Our starting design is an 86-residue helical minibinder, modelled against cytidylate kinase from Natronomonas pharaonis. Its third helix lies across the enzyme, with the second and fourth helices making contact on either side. The structures and effects here are all computed predictions, with no binding measurements behind them.

Here is the target: MLITISGPAGSGKSTVAAGLAESLGYEHVSGGDIFRDLADDRGLTPLELNKRAEEDDQIDRDLDRKQRDIAESRDDIVLESRLAGWMAGEHADFRIWLDAPLSVRAERIADREDKSVELAHNETKERGKSEALRYREYYNIDIEDRSIYDLALNTARLSPDGVRAVVESAVNAYAPDDDEGQTPVEGVTYEF

And here is the starting binder: GNEKYIEMLKDIKEKLENGEITPDEAIKGINRVFRLMYKENGGASDEVFRIYLNATEVFYDLGIKTKPDVLEILDEIIESLEKLDQ

The predicted pose of the binder on its target:
Amino acid sequence: MLITISGPAGSGKSTVAAGLAESLGYEHVSGGDIFRDLADDRGLTPLELNKRAEEDDQIDRDLDRKQRDIAESRDDIVLESRLAGWMAGEHADFRIWLDAPLSVRAERIADREDKSVELAHNETKERGKSEALRYREYYNIDIEDRSIYDLALNTARLSPDGVRAVVESAVNAYAPDDDEGQTPVEGVTYEF
Amino acid sequence: GNEKYIEMLKDIKEKLENGEITPDEAIKGINRVFRLMYKENGGASDEVFRIYLNATEVFYDLGIKTKPDVLEILDEIIESLEKLDQ
């Protein structure tokens, strides 16, 4: 089964994705893994690639294409990135969105990164706006459309272990060979 | 000037190169320099802030925190600050 875990910065997606993959005996493939692989392909460091991505739209498109290629060719993985649910498209068996209110995410980021809450808030807000504009321009995707996800979870009131428990329960309850799991989600289509 | 912050970052770089601090400790040091810069000056130049924001994406979003990665970011931030003092 191919599972996607997506969410904004500060949602806890990487920790949950690693834990879920471990529980299922699946491989965890992260956005960072994909990014480092593209950097290696181009003979660049991750920092050089990320800097170039600010000026070259093709890098983001190549990263999105790599996610689609993985989703088409691989099985028994947890694919984790901010928008993996959209990028995997119809090839995802189960799509998960982990979120929290901006204020909660900013506090988590501020604590983790040892910075002010105000700085973390402004960074996170600006990043979300830029990302929303990019995906609308590239693919005509509304990243605020949560209807593509089989589970959307507000993690604000849950510990990392609590989030993992909810996610594992949802995955274990999903029966892709039964009637409800076979209805495709419309509108998860875009052009690369 | 930015001389104070440049010297703090160069100290972090030397300690990381010599193995006196870990990559995680160096990253926290960078964050403290920027917090201090923000407190004392109301922020950083747009160019320096963009370099810092790019670094935090690599460190925390992508989870890429090796010693060479952190050293490269230290170099880029220091060079940008030195350029602003010219």

The binder spans two patches. At one, the end of helix 3, the following loop and helix 4 meet a largely hydrophobic surface around target F35, P46 and L47. At the other, helices 2 and 3 meet a highly charged stretch from target E113 to R127. Each mutant is made from, and compared with, the current lead, meaning the best design so far.

We begin with L62Q. Binder L62, in helix 3, rests against target G32 and F35. Predicted binding is essentially unchanged, so leucine stays. Glutamine gives up G32 but still reaches F35, which suggests that its carbon chain can partly stand in for leucine.

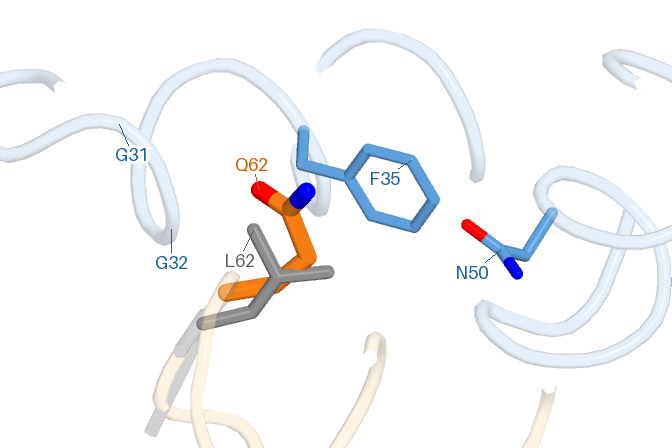
L62Q beside target G32, F35 and N50, with the old side chain gray, the new one orange and target residues blue. Throughout, dashed lines are the polar contacts of just the one model drawn; the text counts only contacts that most of the models share.

Next is R32K/R35K/T56Y. In helix 2, R32 grazes target D114, while R35 forms a salt bridge with it and hydrogen-bonds to its backbone. In helix 3, T56 brushes target K115 and E123. This mutant probably scores below the lead and is set aside. K35 keeps both bonds, and Y56 hydrogen-bonds to target E113, but binder N31 and Y60 lose their hold on that glutamate. The tyrosine may crowd them, though we cannot separate the three substitutions.

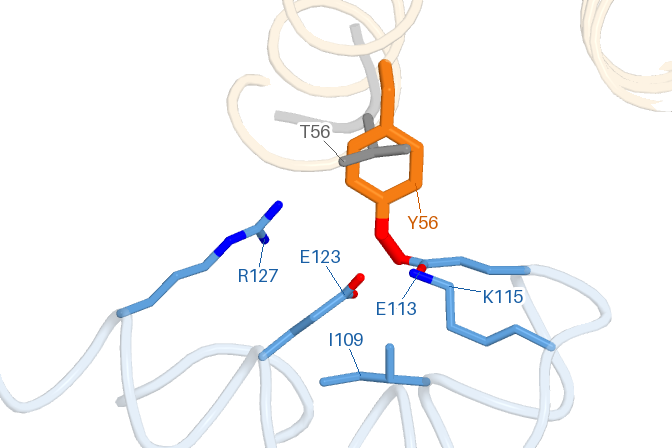
T56Y among target E113, K115, E123 and R127.

Y52E/L53N/E57H changes helix 3, where Y52 lies against target K115 and L119, L53 touches target E123, and E57 bonds with target N50 and R127. Predicted binding is reduced. The binder cannot be placed reliably, so we have no new contacts to read. Removing two large contact surfaces and a salt bridge together may be too much.

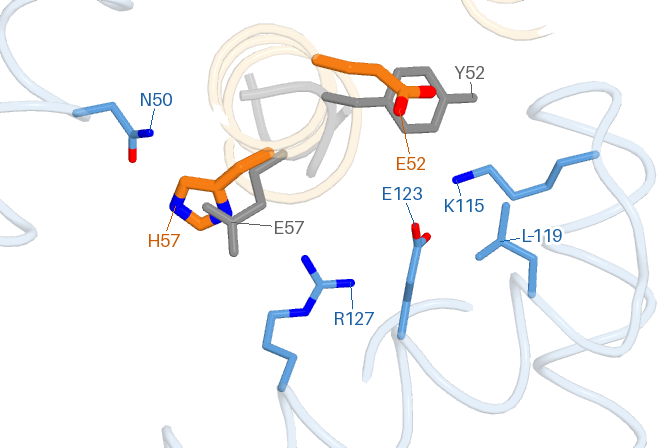
E57H and Y52E with target N50, K115, L119 and R127.

Now consider L62I, which swaps the leucine beside target G32 and F35 for its isomer. The predicted gain is large, and this becomes the current lead. I62 contacts target F35 and N50, and its backbone hydrogen-bonds to target R36. Farther off, helix 2 picks up target K115, S116 and E118. Since leucine and glutamine behave alike, branching close to the backbone may be what seats the binder better.

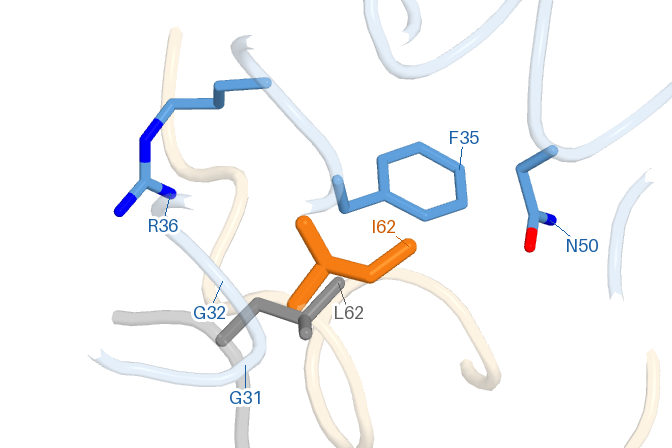
L62I with target G32, F35, R36 and N50.

N54M replaces a helix 3 asparagine that has no lasting target contact in this lead. The result is a large predicted loss. The binder's placement becomes uncertain, and the contacts offer no explanation.

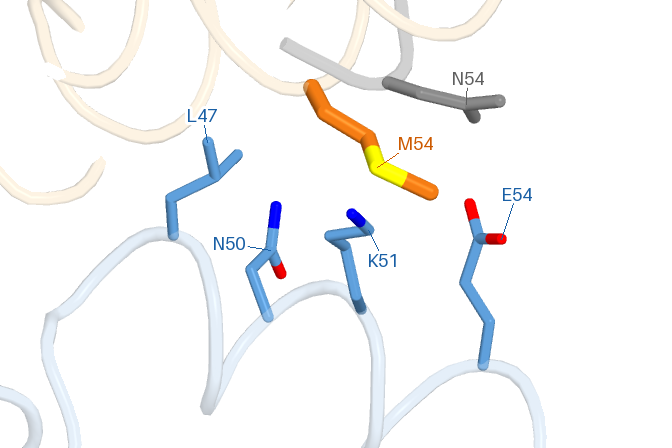
N54M near target L47, N50, K51 and E54, with the old binder overlaid on the new pose.

R50E reverses the charge of a helix 3 arginine that pairs with target E126. It scores far below the lead. The new glutamate finds no stable partner, although binder T56 gains bonds to target E123 and R127. Repulsion near target E126 is a plausible cause, perhaps more than the missing salt bridge itself.

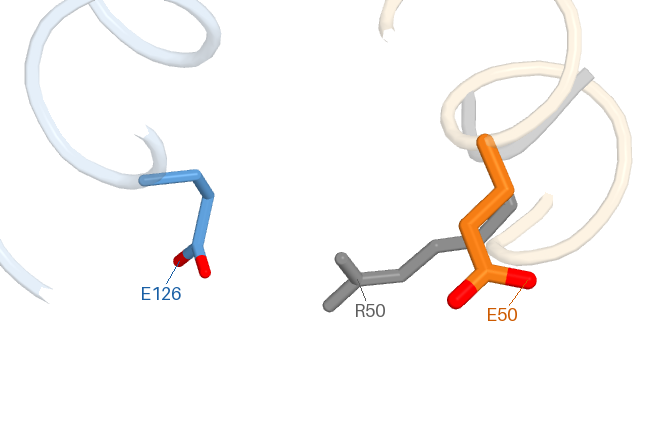
R50E and target E126.

Y52L changes the helix 3 tyrosine that now hydrogen-bonds to target K115 and leans on target L119. Predicted binding is sharply reduced. Leucine holds neither contact, the binder shifts, and helix 2 trades contacts at target K115, S116 and E118 for ones at E113 and D114. Hydrophobicity alone seems insufficient without tyrosine's reach and hydroxyl.

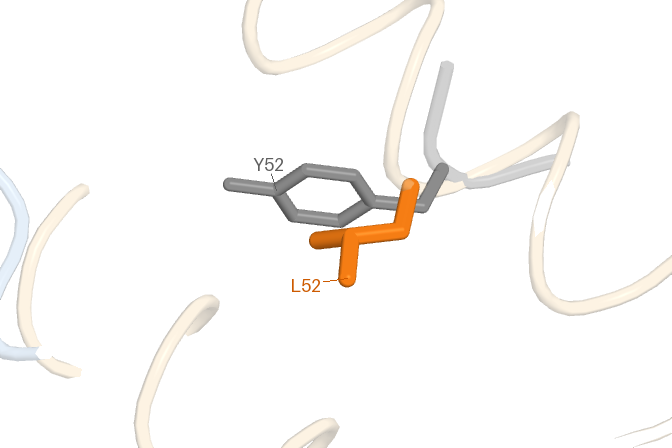
Y52L, with the old binder overlaid on the new pose and no target residue near enough to draw.

In helix 4, I73Y puts an aromatic ring where isoleucine currently makes no consistent target contact. We get a predicted loss. The tyrosine only skims target L47, and the binder again moves, rearranging its helix 2 contacts. The ring may be too bulky for this spot.

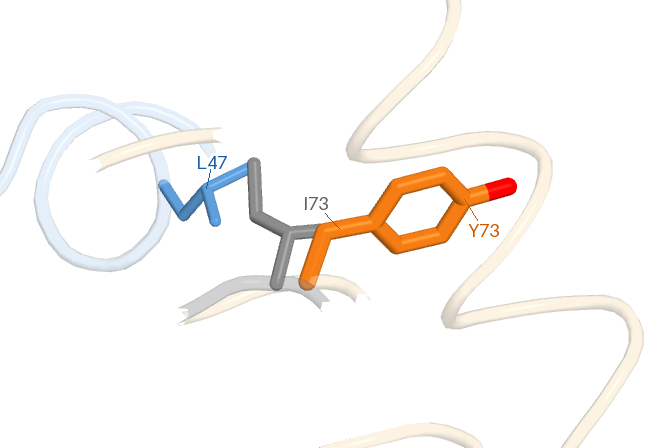
I73Y near target L47, with the old binder overlaid on the new pose.

R35S shortens the helix 2 arginine that pairs with target D114 and lies along target K115 and S116. Predicted binding is greatly improved, so we carry it forward with L62I. Serine nestles against target S116 and hydrogen-bonds to its backbone, while binder T56 engages target E123. A small polar residue probably fits this target loop more closely. Notice that binder R50 loses its salt bridge too, so that pairing appears dispensable.

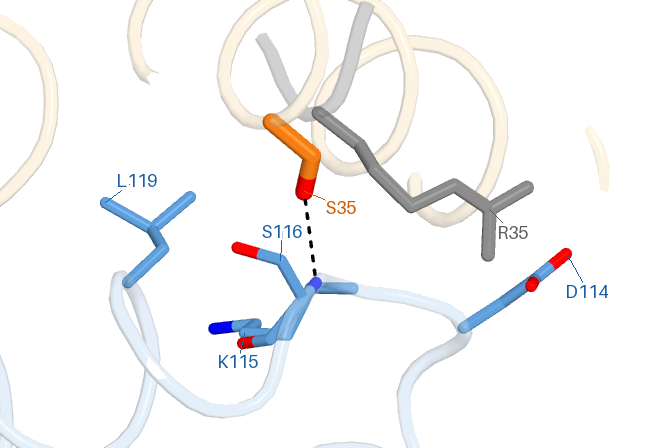
R35S beside target D114, K115, S116 and L119.

F49Y/T56P/D61E returns us to helix 3. F49 covers target L119, N122, E123 and E126, T56 hydrogen-bonds to target E123 and R127, and D61 sits near the like-charged target E131. The mutant scores below the lead. E61 forms a salt bridge with target R127, but Y49 retains only target E126, and P56 loses the hydrogen bonds. Proline may also distort the helix, though no single substitution can take the blame.

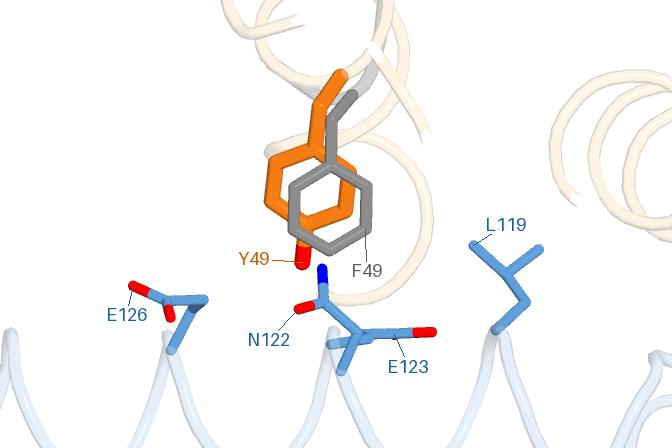
F49Y with target L119, N122, E123 and E126.

In A44L/N54M/E76Y, neither loop residue A44 nor helix 3 residue N54 starts with a regular partner, while E76 in helix 4 forms a salt bridge with target K51. There is a slight predicted gain, and all three join the lead. L44 grazes target L119, M54 stretches across target L47, N50, K51 and E54, and Y76 lies on target L47 and K51. Better burial of L47 may help. Remember that N54M alone gives a large predicted loss in an earlier lead, so its effect seems to depend on the surrounding sequence.

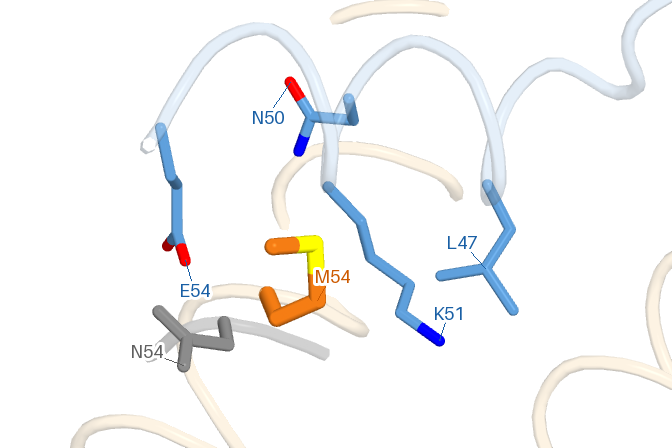
N54M among target L47, N50, K51 and E54.

I73V trims the helix 4 isoleucine, which by now rests on target L47. Predicted binding is about the same, and we keep isoleucine. Valine reaches L47 only faintly, perhaps at little cost because other binder residues already cover it.

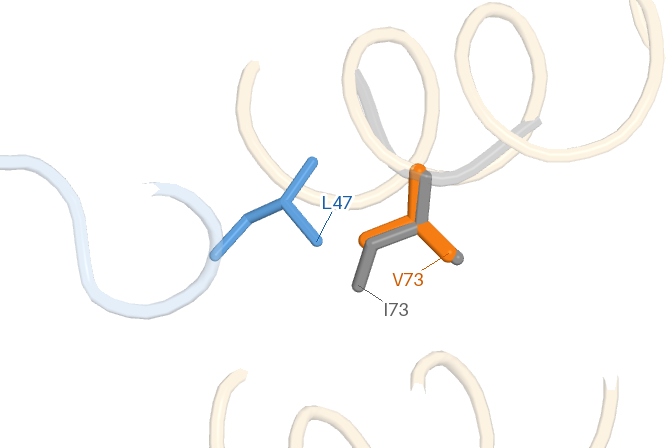
I73V next to target L47.

T56M removes the helix 3 hydroxyl at a position hydrogen-bonded to target E123 and R127. It scores level with the lead, which stays as it is. Methionine still touches E123 without either bond, suggesting that those bonds bring little net benefit or that packing compensates.

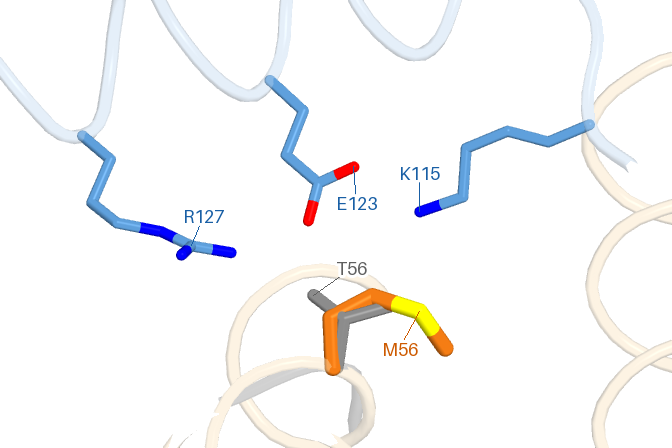
T56M with target K115, E123 and R127.

Y38K/F49S/I73R spans three helices. Y38 contacts target E118, L119 and N122, F49 contacts target N122, E123 and E126, and I73 contacts target L47. Here the predicted loss is large. K38 keeps target E118 and L119, and R73 still reaches target L47, but S49 falls out of contact and binder T56 loses target E123. Losing the phenylalanine ring is a plausible cause, although it is not isolated.

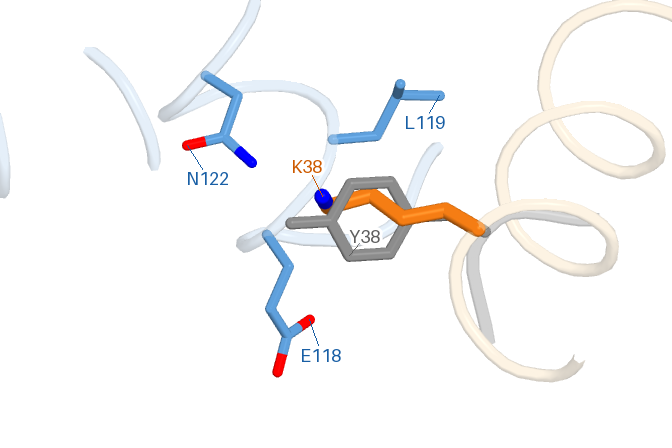
Y38K beside target E118, L119 and N122.

Y38A cuts back that same helix 2 tyrosine, which lies over target E118 and L119 and hydrogen-bonds to target N122. Predicted binding is roughly unchanged, and tyrosine is retained. Alanine makes none of those contacts, so even a well-connected residue can apparently be dispensable. This also points suspicion in the previous mutant toward F49S or I73R, without clearing the lysine.

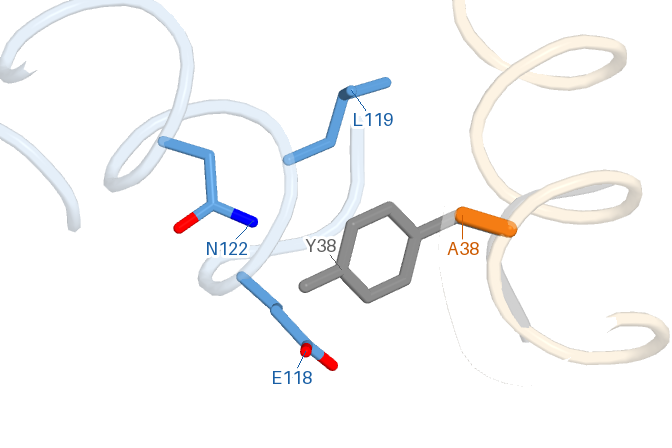
Y38A beside target E118, L119 and N122.

L44E puts a charge on the loop residue that lightly touches target L119. Predicted binding is reduced. Glutamate brushes L119 much as leucine does, but binder Y38 loses that residue as F49 gains it, and binder I62 loses its backbone bond to target R36. An extra negative charge may be unwelcome beside this acidic target helix.

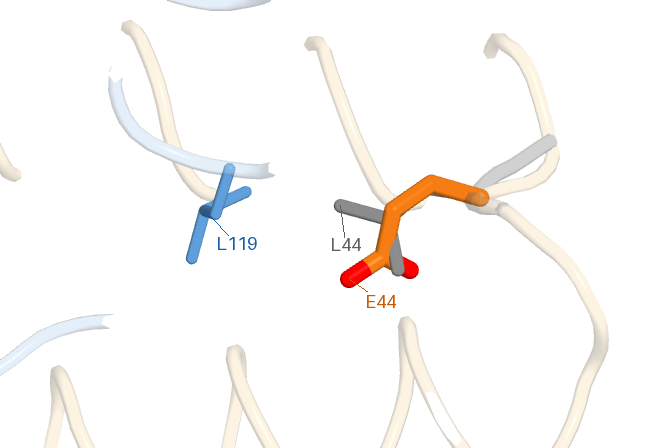
L44E near target L119.

The best design overall therefore carries R35S/A44L/N54M/L62I/E76Y. It scores far above the start, with a confidently predicted interface.

Its sequence is: GNEKYIEMLKDIKEKLENGEITPDEAIKGINRVFSLMYKENGGLSDEVFRIYLMATEVFYDIGIKTKPDVLEILDYIIESLEKLDQ

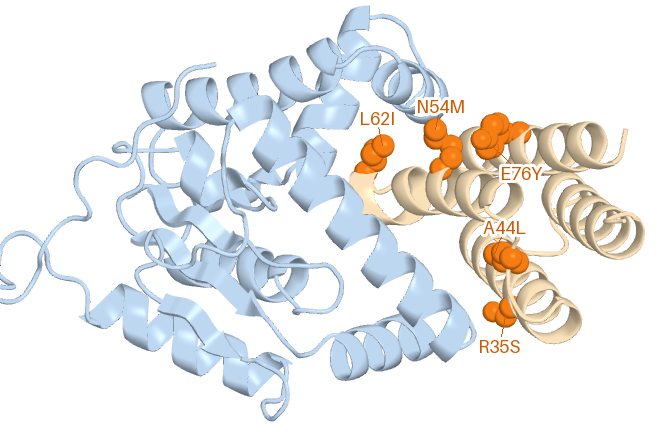
The whole final complex, with the target pale blue, the binder pale orange and side chains that differ from the start as orange spheres.

So what does this target want from a binder? At the hydrophobic patch, the predictions favor isoleucine at binder position 62, against target F35, R36 and N50. Binder M54, V58, I73 and Y76 surround target L47, though M54 and Y76 are supported only as part of a slight, combined gain. At the charged patch, the predictions favor a small serine at binder position 35 for the backbone of target S116, tyrosine at 52 for target K115 and L119, and probably phenylalanine at 49.

There is some freedom at binder positions 38, 56 and 73, which tolerate alanine, methionine and valine respectively. The predictions argue against glutamate at 44 or 50, leucine at 52, tyrosine at 73 and, less certainly, proline within helix 3. They also caution against assuming that methionine at 54 will carry over from one sequence to another.